# Antibody design against a phage tail terminator

A helical phenylalanine, flanked by tyrosines, marked the site on this target, a tail terminator from an unclassified Caudoviricetes phage. Beside it ran an exposed strand and loops rich in charged residues.

Target sequence: MVDKHITYSDIERDSLASAFSFVMDYVDEFEAPTIAIVGYRRYSSEDDLADDTGGELMFSVSVSGDVN

Starting antibody Fv: VH: EVQLQQSGPDLVKPGASVKISCKTSGYTSTVYEMHWVKQSHGKSLEWIGGIFPNAGITSYNQKFKDKATMTVDKSSSTGYMELRSLTSEDSAVYYCTRIDLRSKSGDGFAYWGQGTLVTVSS VL: DIQMTQTTSSLSASLGDRVTITCSASQGIGNYLNWYQQKPDGTVKLLIYYASNLASGVPSRFSGSGSGTDYSLTISNLEPEDIATYYCQQSLVTPWTFGGGTKLEIK

Co-folded model of the target and the binder:
């Protein structure tokens, strides 16, 4: 039996609730998972990015650890 | 227009190392990431790994963990991948790729470099 | 690791045809399935993400479908520029894995 490190991820969750739903789908596959949720702003244009306006808050979520 | 420009092809001897560069232009995001993909001659694509310097994360396909080292210089928007202890099995085209975090594209690699041919010969 | 299988390695079709390329995963991948086009010159382009979403700038004759373990890419009204190799890829769990590719030729 060989342990391997794996990561489940979705970079494009549109709410914390949906990010946690992703975690709940996979967390039980691990004995001791690392869970990461990283917020970022997604902009529809270069002008909006430069002005830091109109950005949509998105969440990158991952569940990782060793599995058999 | 987003462009990923890779360094030119390398012809190297077995046992040597090579370092491939990938410079991004026209891309801005609050999250930086870059991935690397191998394509052996006439074969499928293999994900080597991804680097996420804002989160301090580097993720390797276990197959390549002892072969490849990925680094990033964010100030120049340039990523690097070094391949060590080269053998003929490392002869391939290597691509850098990036996800589009400015629009919806999921985890799809929206941007690809032109590829760098590495040829390992005696 | 999740194995991605494209059972058809080569496919020949006529201009204007509807072509379907299939891809299966060794376990469920929750629609975290992307499709790529690689032209003969080596240029790679994202076509479809999350199983069915058309990537920016991709012609609407391309479409994706499927769920669970079974996915497909459909090209309607085949055009000469569609000569390429098509790869599926799962992005749910690392290592991210690609199918073996399906080479499309126009006869």
């Amino acid at each position: 039996m060989v342990d391997k490190h794996i990561t489940y991820s979705d970079i494009e969750r549109d709410s914390l609730a949906s990010a946690f739903s992703f975690v709940m789908d996979y967390v039980d596959e691990f004995e001791a998972p690392t869970i990461a949720i990283v917020g970022y702003r997604r902009y529809s244009s270069e002008d909006d990015l430069a002005d830091d306006t109109g950005g949509e808050l998105m969440f990158s979520v991952s569940v990782s650890g060793d599995v058999n | 227009e987003v462009q990923l420009q890779q360094s030119g092809p390398d012809l190297v001897k077995p046992g040597a190392s090579v370092k491939i560069s990938c410079k991004t232009s026209g891309y801005t995001s609050t999250v930086y990431e870059m991935h690397w993909v191998k394509q052996s001659h006439g074969k499928s694509l293999e994900w080597i790994g991804g680097i996420f310097p804002n989160a301090g994360i580097t993720s390797y396909n276990q197959k390549f963990k002892d072969k490849a080292t990925m680094t990033v210089d964010k100030s120049s928007s340039t990523g690097y991948m070094e391949l060590r202890s080269l053998t003929s099995e490392d002869s391939a085209v290597y691509y850098c790729t990036r996800i589009d975090l400015r629009s919806k594209s999921g985890d799809g690699f929206a941007y690809w470099g032109q590829g760098t041919l590495v040829t390992v010969s005696s | 690791d999740i194995q991605m299988t494209q059972t058809t390695s080569s496919l020949s079709a006529s201009l204007g045809d509807r072509v379907t390329i299939t891809c299966s995963a060794s376990q469920g991948i929750g629609n975290y399935l992307n499709w790529y086009q690689q032209k003969p010159d080596g240029t790679v382009k994202l076509l479809i993400y999350y199983a069915s979403n058309l990537a920016s700038g991709v012609p609407s004759r391309f479409s994706g479908s499927g769920s669970g373990t079974d996915y497909s890419l459909t090209i309607s009204n085949l055009e000469p520029e569609d000569i390429a190799t098509y790869y599926c890829q799962q992005s749910l769990v690392t290592p991210w894995t690609f199918g073996g590719g399906t080479k499309l030729e126009i006869k």

Residues are numbered sequentially along each chain, not by an antibody convention. All structures and effects on binding were computed from a model's assessment of the interface, not measured.

At the start, the light chain lay along target residues 4 to 10 and against that phenylalanine, Phe22. The heavy-chain CDR-H3 loop reached target Ile11, Glu12, Tyr40, Arg42 and Glu46. Each round mutated the best design so far, called the baseline.

## Round 1

Heavy-chain Thr28Arg was combined with light-chain Tyr32Arg/Ser91Thr. Thr28 had grazed target Leu49, and Ser91 target Ser9. Tyr32, in CDR-L1, had hydrogen-bonded to target Asp10 and Arg13 and packed against Asp10 and Phe22.

Bearing these substitutions, the binder was predicted to bind far less strongly, and they were dropped. No reliable pose emerged. Replacing an aromatic ring with a positive charge near target Arg13 was a plausible cause, though not isolated.

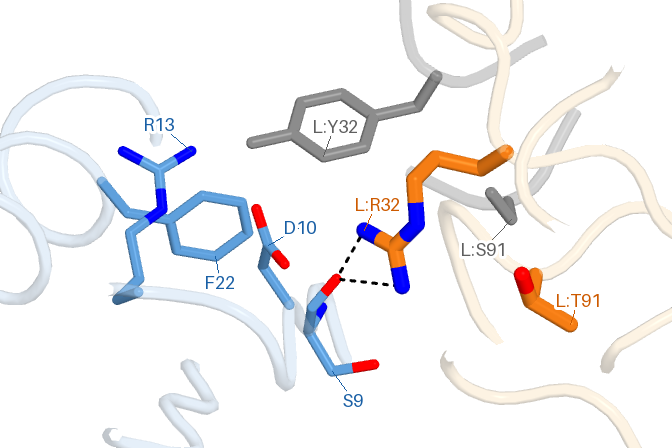
Light-chain Tyr32Arg/Ser91Thr near target Ser9, Asp10, Arg13 and Phe22, with old side chains gray, new ones orange and target residues blue. Dashes in these pictures mark polar contacts in a single prediction; the discussion ignores those that don't recur across predictions.

## Round 2

The heavy chain received Thr28Ala/Leu101Met/Gly106Asn. Thr28 had only brushed target Leu49. In CDR-H3, Leu101 had packed against target Ile11 and Tyr40, and the Gly106 backbone had hydrogen-bonded to target Glu12.

The direction of predicted binding was steeply downward, so the baseline stood. The complex could not be placed with confidence. Losing glycine's backbone freedom or leucine's branched shape may have disturbed the loop.

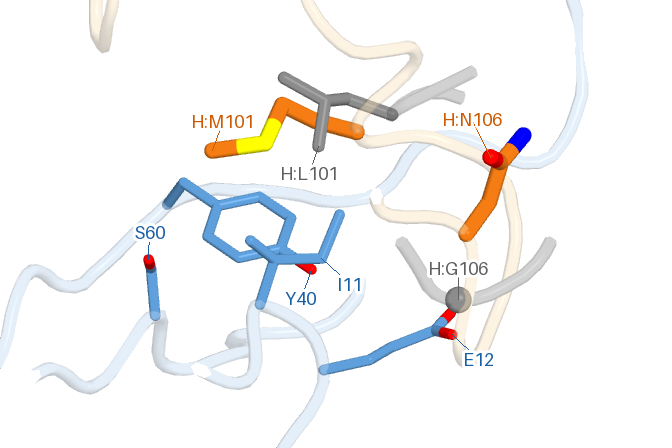
Heavy-chain Leu101Met/Gly106Asn near target Ile11, Glu12, Tyr40 and Ser60.

## Round 3

Heavy-chain Glu33Gln/Ser105Asp accompanied light-chain Tyr50Phe. Only Ser105 had held a steady contact, a hydrogen bond from its backbone to target Glu12.

For predicted binding, the combination was beneficial, and it became the baseline. Gln33 grazed target Ile11, while Asp105 and Phe50 made no lasting contact. Elsewhere in the heavy chain, Phe52 gained packing on target Val38, and Arg102 packed against and hydrogen-bonded to target Tyr43. Leu101 and Asp107 lost contacts with target Ile11, and Gly106 its bond to Glu12. CDR-H3 appeared to have resettled, but no single mutation could be credited.

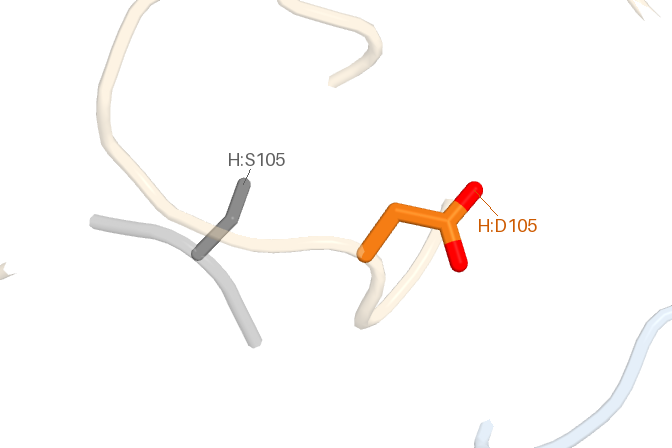
Heavy-chain Ser105Asp, with the old binder laid onto the new pose and no target residue close enough to draw.

## Round 4

Heavy-chain Ser103Arg lengthened a CDR-H3 residue that had lightly touched target Arg42 and Tyr43.

With this substitution, the binder was expected to bind about as strongly as before, and it was not kept. Arg103 formed a salt bridge with target Glu46, but heavy-chain Asp107 came near the like-charged target Asp10. The attraction and repulsion may have offset each other.

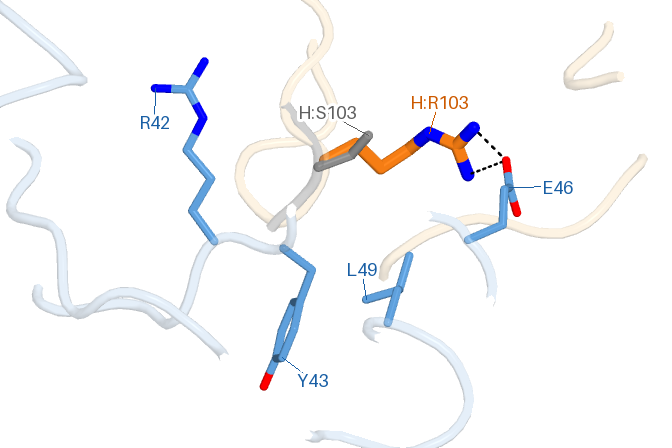
Heavy-chain Ser103Arg near target Arg42, Tyr43, Glu46 and Leu49.

## Round 5

Heavy-chain Leu101Pro/Asp105Ser was paired with light-chain Tyr32Phe. Leu101 had rested on target Tyr40, and Asp105 had no steady partner. Tyr32 had bonded to target Asp10 and Arg13 and leaned on Phe22.

Modelled binding moved sharply downward, and the set was discarded. The pose was too uncertain to interpret. Phenylalanine lacks tyrosine's hydrogen-bonding hydroxyl and proline constrains the backbone, so either could have contributed, as could the lost aspartate.

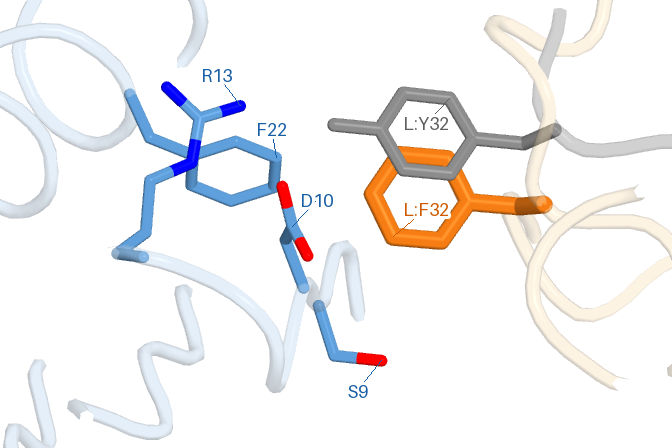
Light-chain Tyr32Phe near target Ser9, Asp10, Arg13 and Phe22.

## Round 6

Heavy-chain Arg102Gly came with light-chain Val93Ile. Arg102 had packed on target Arg41, Tyr43 and Leu49, hydrogen-bonded to Arg41 and Tyr43, and formed a salt bridge with Asp52. Val93, in CDR-L3, had packed on target Ile6 and Tyr8.

For computed binding, the pair was roughly neutral, leaving the baseline unchanged. Gly102 kept only the backbone bond to target Tyr43, Ile93 preserved valine's packing, and heavy-chain Leu101 regained target Ile11. The arginine side chain seemed less important than its contacts implied, unless the other changes compensated.

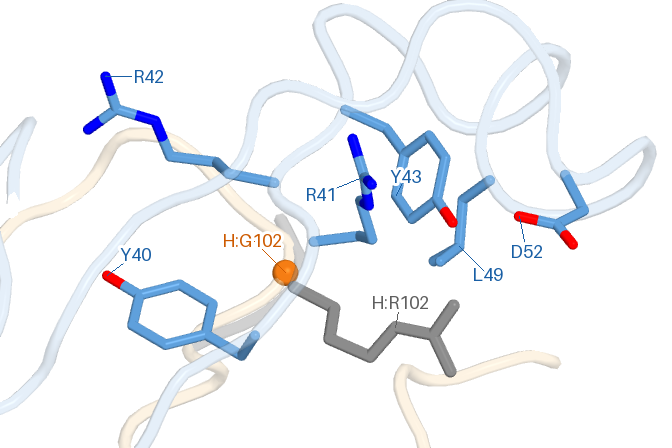
Heavy-chain Arg102Gly near target Arg41, Tyr43, Leu49 and Asp52.

## Round 7

The light chain received Tyr32Arg/Thr94Val. Tyr32 had spanned target Asp10, Arg13 and Phe22. Thr94 had hydrogen-bonded to the backbone of target Thr7 through both its own backbone and its side chain.

Carrying both, the binder was predicted to bind much more weakly, and neither was retained. No dependable pose was found. Valine matches threonine's shape but lacks its hydroxyl, so polar contacts were probably lost at both positions.

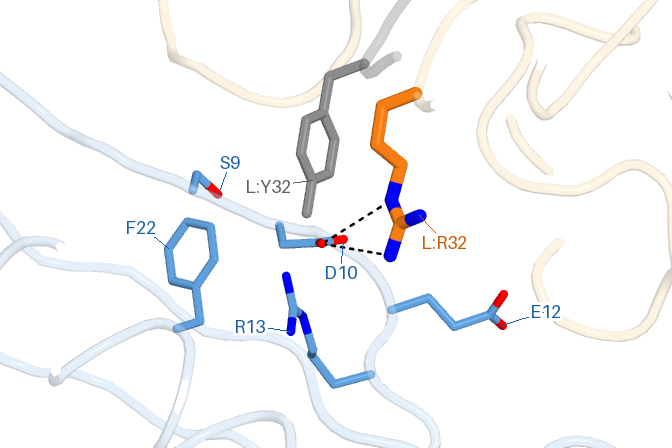
Light-chain Tyr32Arg near target Asp10, Glu12, Arg13 and Phe22.

## Round 8

Heavy-chain Leu101Glu/Asp107Glu joined light-chain Leu92Asp. Leu101 had packed on target Tyr40, and Asp107 against the like-charged target Glu12. Leu92 had nestled among target Tyr8, Phe22 and Tyr26, its backbone bonded to that of Ser9.

Predicted binding fell steeply, and the baseline stayed. The model gave no convincing arrangement. Both leucines had faced aromatic surfaces, where burying a carboxylate would likely be costly, although their effects were not separated.

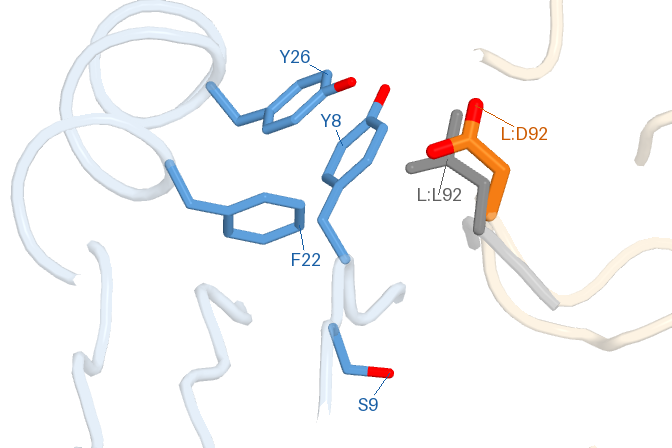
Light-chain Leu92Asp near target Tyr8, Ser9, Phe22 and Tyr26, with the variant laid onto the earlier pose.

## Round 9

Heavy-chain Phe109Lys replaced a CDR-H3 aromatic residue that had made no consistent target contact.

For modelled binding, the mutation was beneficial, and it was carried forward. Lys109 formed a salt bridge with target Glu12, and heavy-chain Leu101 again packed on target Ile11. This lone change probably helped by supplying a countercharge to a glutamate that had faced the binder's acidic Asp107.

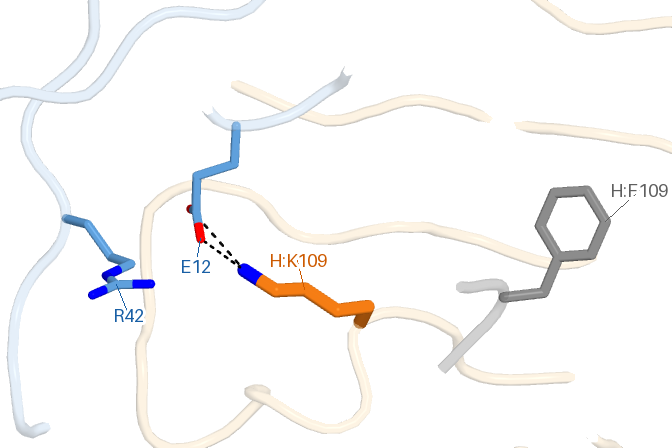
Heavy-chain Phe109Lys near target Glu12 and Arg42, with the old binder laid onto the new pose.

## Round 10

Light-chain Tyr32Trp enlarged the ring that had packed on target Asp10 and Phe22 and hydrogen-bonded to Asp10 and Arg13.

Bearing tryptophan, the binder was computed to bind far less strongly, so tyrosine stayed. No trustworthy pose remained. Because this mutation stood alone, it indicated that aromatic character was insufficient here. Tyrosine's size, its hydroxyl or both apparently mattered.

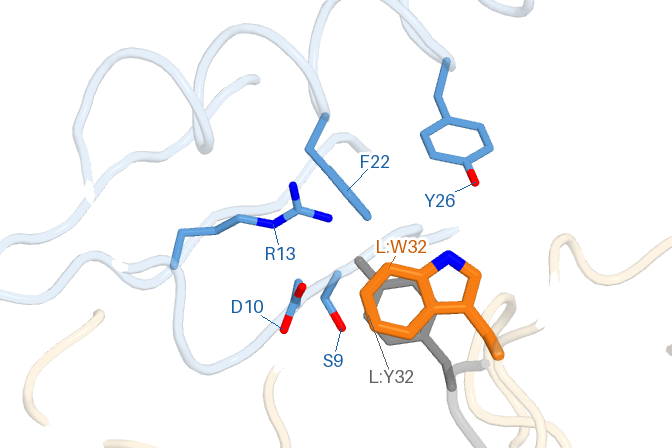
Light-chain Tyr32Trp near target Asp10, Arg13, Phe22 and Tyr26.

## Round 11

Heavy-chain Arg102Lys/Asp105Ser was combined with light-chain Thr94Ser. Arg102 had packed on target Tyr40 and Leu49 and bonded to Tyr43. Asp105 had skimmed target Tyr43, Ser44 and Ser45, and Thr94 had bonded to the target Thr7 backbone.

The predicted direction of binding was strongly downward, and the mutations were set aside. Without a credible pose, contacts could not explain the loss. Glycine's earlier tolerance at position 102 cast some suspicion on the other changes.

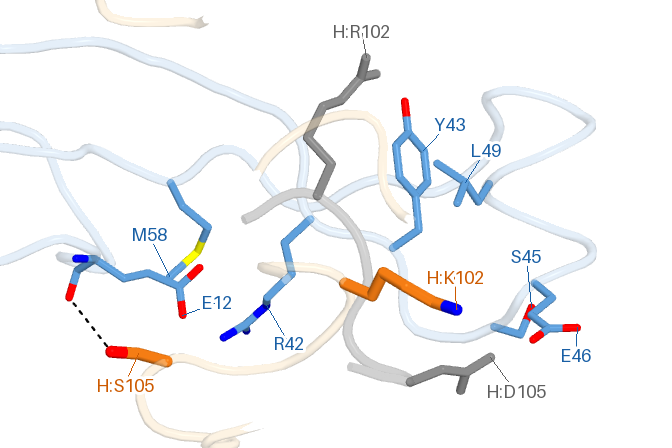
Heavy-chain Arg102Lys/Asp105Ser near target Arg42, Tyr43, Ser45, Glu46 and Leu49.

## Round 12

Heavy-chain Leu101Val/Ser103Glu accompanied light-chain Tyr32Asp. Leu101 had packed on target Ile11 and Tyr40, Ser103 had brushed target Arg42 and Tyr43, and Tyr32 had engaged target Asp10, Arg13 and Phe22.

For expected binding, the trio was highly detrimental and was not adopted. Val101 kept Tyr40 but lost Ile11, Glu103 made only glancing contacts, and Asp32 merely grazed target Ser9. Heavy-chain Phe52 also left target Val38. The shorter side chains at 101 and 32 probably underfilled the interface.

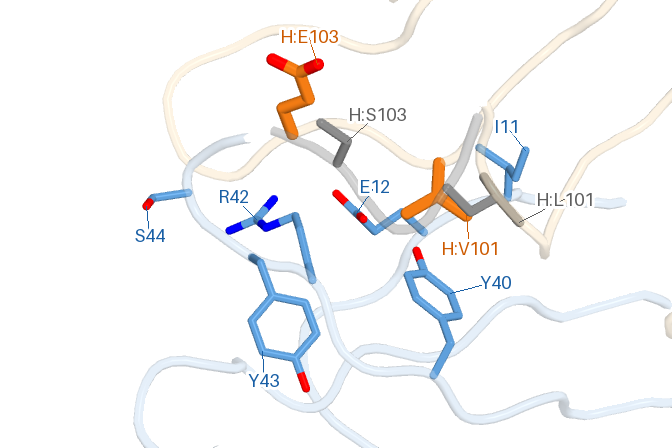
Heavy-chain Leu101Val/Ser103Glu near target Ile11, Tyr40, Arg42 and Tyr43.

## Round 13

Heavy-chain Leu101Tyr put an aromatic ring where leucine had met target Ile11 and Tyr40.

With tyrosine there, the binder was predicted to bind less strongly, and leucine remained. Tyr101 kept both contacts and added target Ser60. However, heavy-chain Phe52 lost target Val38 and Ser60, and heavy-chain Arg102 lost a hydrogen bond to target Tyr43. The larger ring seemed to gain its contact by displacing neighbours.

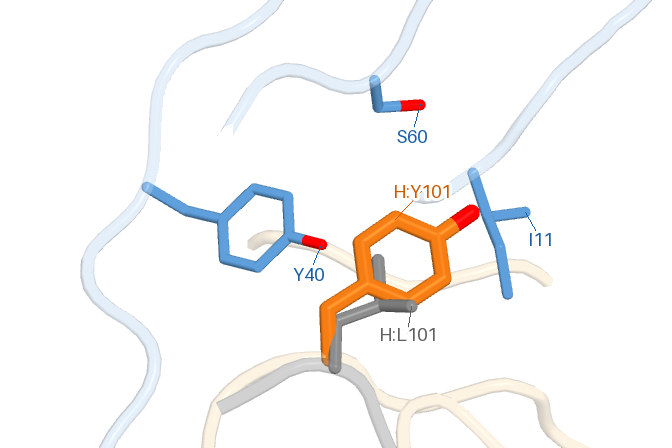
Heavy-chain Leu101Tyr near target Ile11, Tyr40 and Ser60.

## Round 14

Heavy-chain Ser103Arg returned alongside light-chain Phe50Tyr, which restored the starting residue. Ser103 had lightly touched target Arg42 and Tyr43, while Phe50 had no steady contact.

Computed binding moved upward, and this became the baseline. Arg103 formed a salt bridge with target Glu12, made a backbone bond with Tyr43 and packed on Arg42 despite their like charges. Heavy-chain Asp105 also packed on Arg42, perhaps easing that repulsion, while Tyr50 still had no stable partner. Arginine had been neutral in round 4, when it paired with Glu46, so its effect may have depended on heavy-chain Lys109 or light-chain Tyr50.

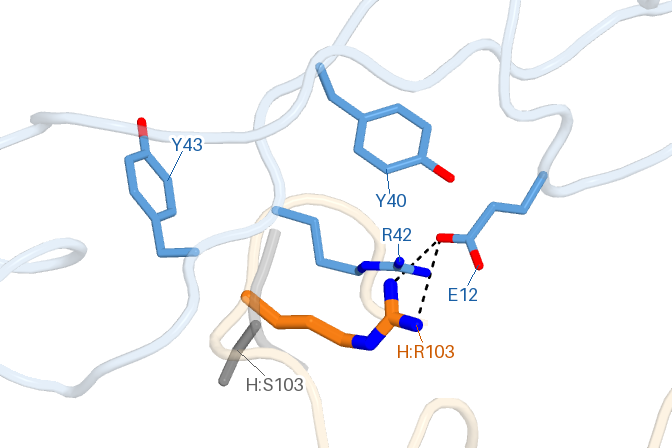
Heavy-chain Ser103Arg near target Glu12, Tyr40, Arg42 and Tyr43.

## Round 15

Heavy-chain Asp105Ser was paired with light-chain Ser91Leu. Asp105 had packed against and formed a salt bridge with target Arg42, and made a backbone bond with Tyr43. Ser91 had grazed target Ser9.

For predicted binding, the pair was severely detrimental and was dropped. Ser105 only brushed target Glu12 and Arg42, and Leu91 still just grazed Ser9. In the heavy chain, Arg103 lost its salt bridge to target Glu12, Arg102 its packing on Tyr43, and Asn54 its packing on Val38. Removing aspartate plausibly unsettled the charge network, though leucine's bulk could have contributed.

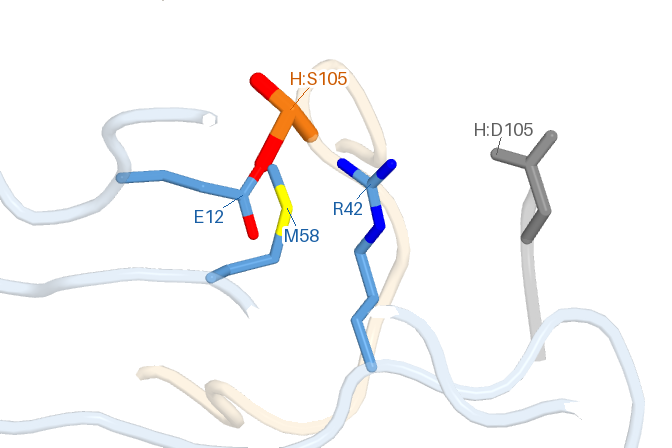
Heavy-chain Asp105Ser near target Glu12, Arg42 and Met58, with the old binder laid onto the new pose.

## The best design and what the target wants

Round 14 gave the best design, with a confidently modelled interface and predicted binding far better than the start. It carried heavy-chain Glu33Gln/Ser103Arg/Ser105Asp/Phe109Lys and the original light chain.

Final sequence: VH: EVQLQQSGPDLVKPGASVKISCKTSGYTSTVYQMHWVKQSHGKSLEWIGGIFPNAGITSYNQKFKDKATMTVDKSSSTGYMELRSLTSEDSAVYYCTRIDLRRKDGDGKAYWGQGTLVTVSS VL: DIQMTQTTSSLSASLGDRVTITCSASQGIGNYLNWYQQKPDGTVKLLIYYASNLASGVPSRFSGSGSGTDYSLTISNLEPEDIATYYCQQSLVTPWTFGGGTKLEIK

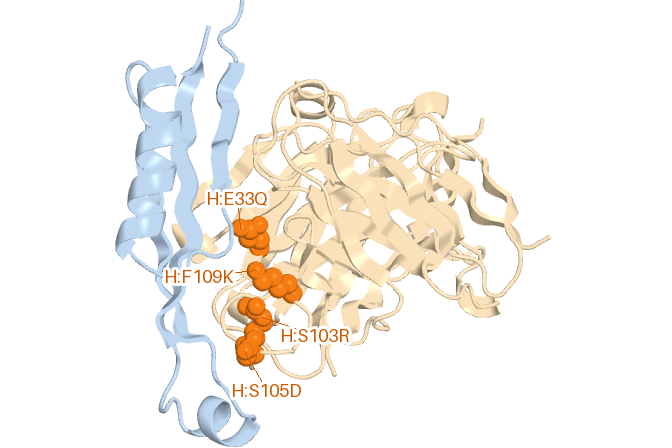
The final complex, with the target pale blue, the binder pale orange and side chains that differ from the start as orange spheres.

On the light chain, the predictions favored Tyr32 against target Asp10, Arg13 and Phe22. Every variant replacing it fared far worse, though only tryptophan was tested alone. Less directly, they supported hydrophobic Leu92 among target Tyr8, Phe22 and Tyr26, valine or isoleucine at 93 against Ile6 and Tyr8, and Thr94 bonding to the Thr7 backbone.

On the heavy chain, they favored a medium-sized aliphatic Leu101 on target Ile11 and Tyr40, leaving room for Phe52 on target Val38. They also favored complementary charges in CDR-H3: Lys109, and probably Arg103, toward target Glu12, with Asp105 toward target Arg42. Position 102 appeared more forgiving.

The predictions argued against extra bulk at light-chain 32 or heavy-chain 101. From combined mutations only, they also cautioned against acids facing the target's aromatic patches and against reverting heavy-chain Asp105 to serine.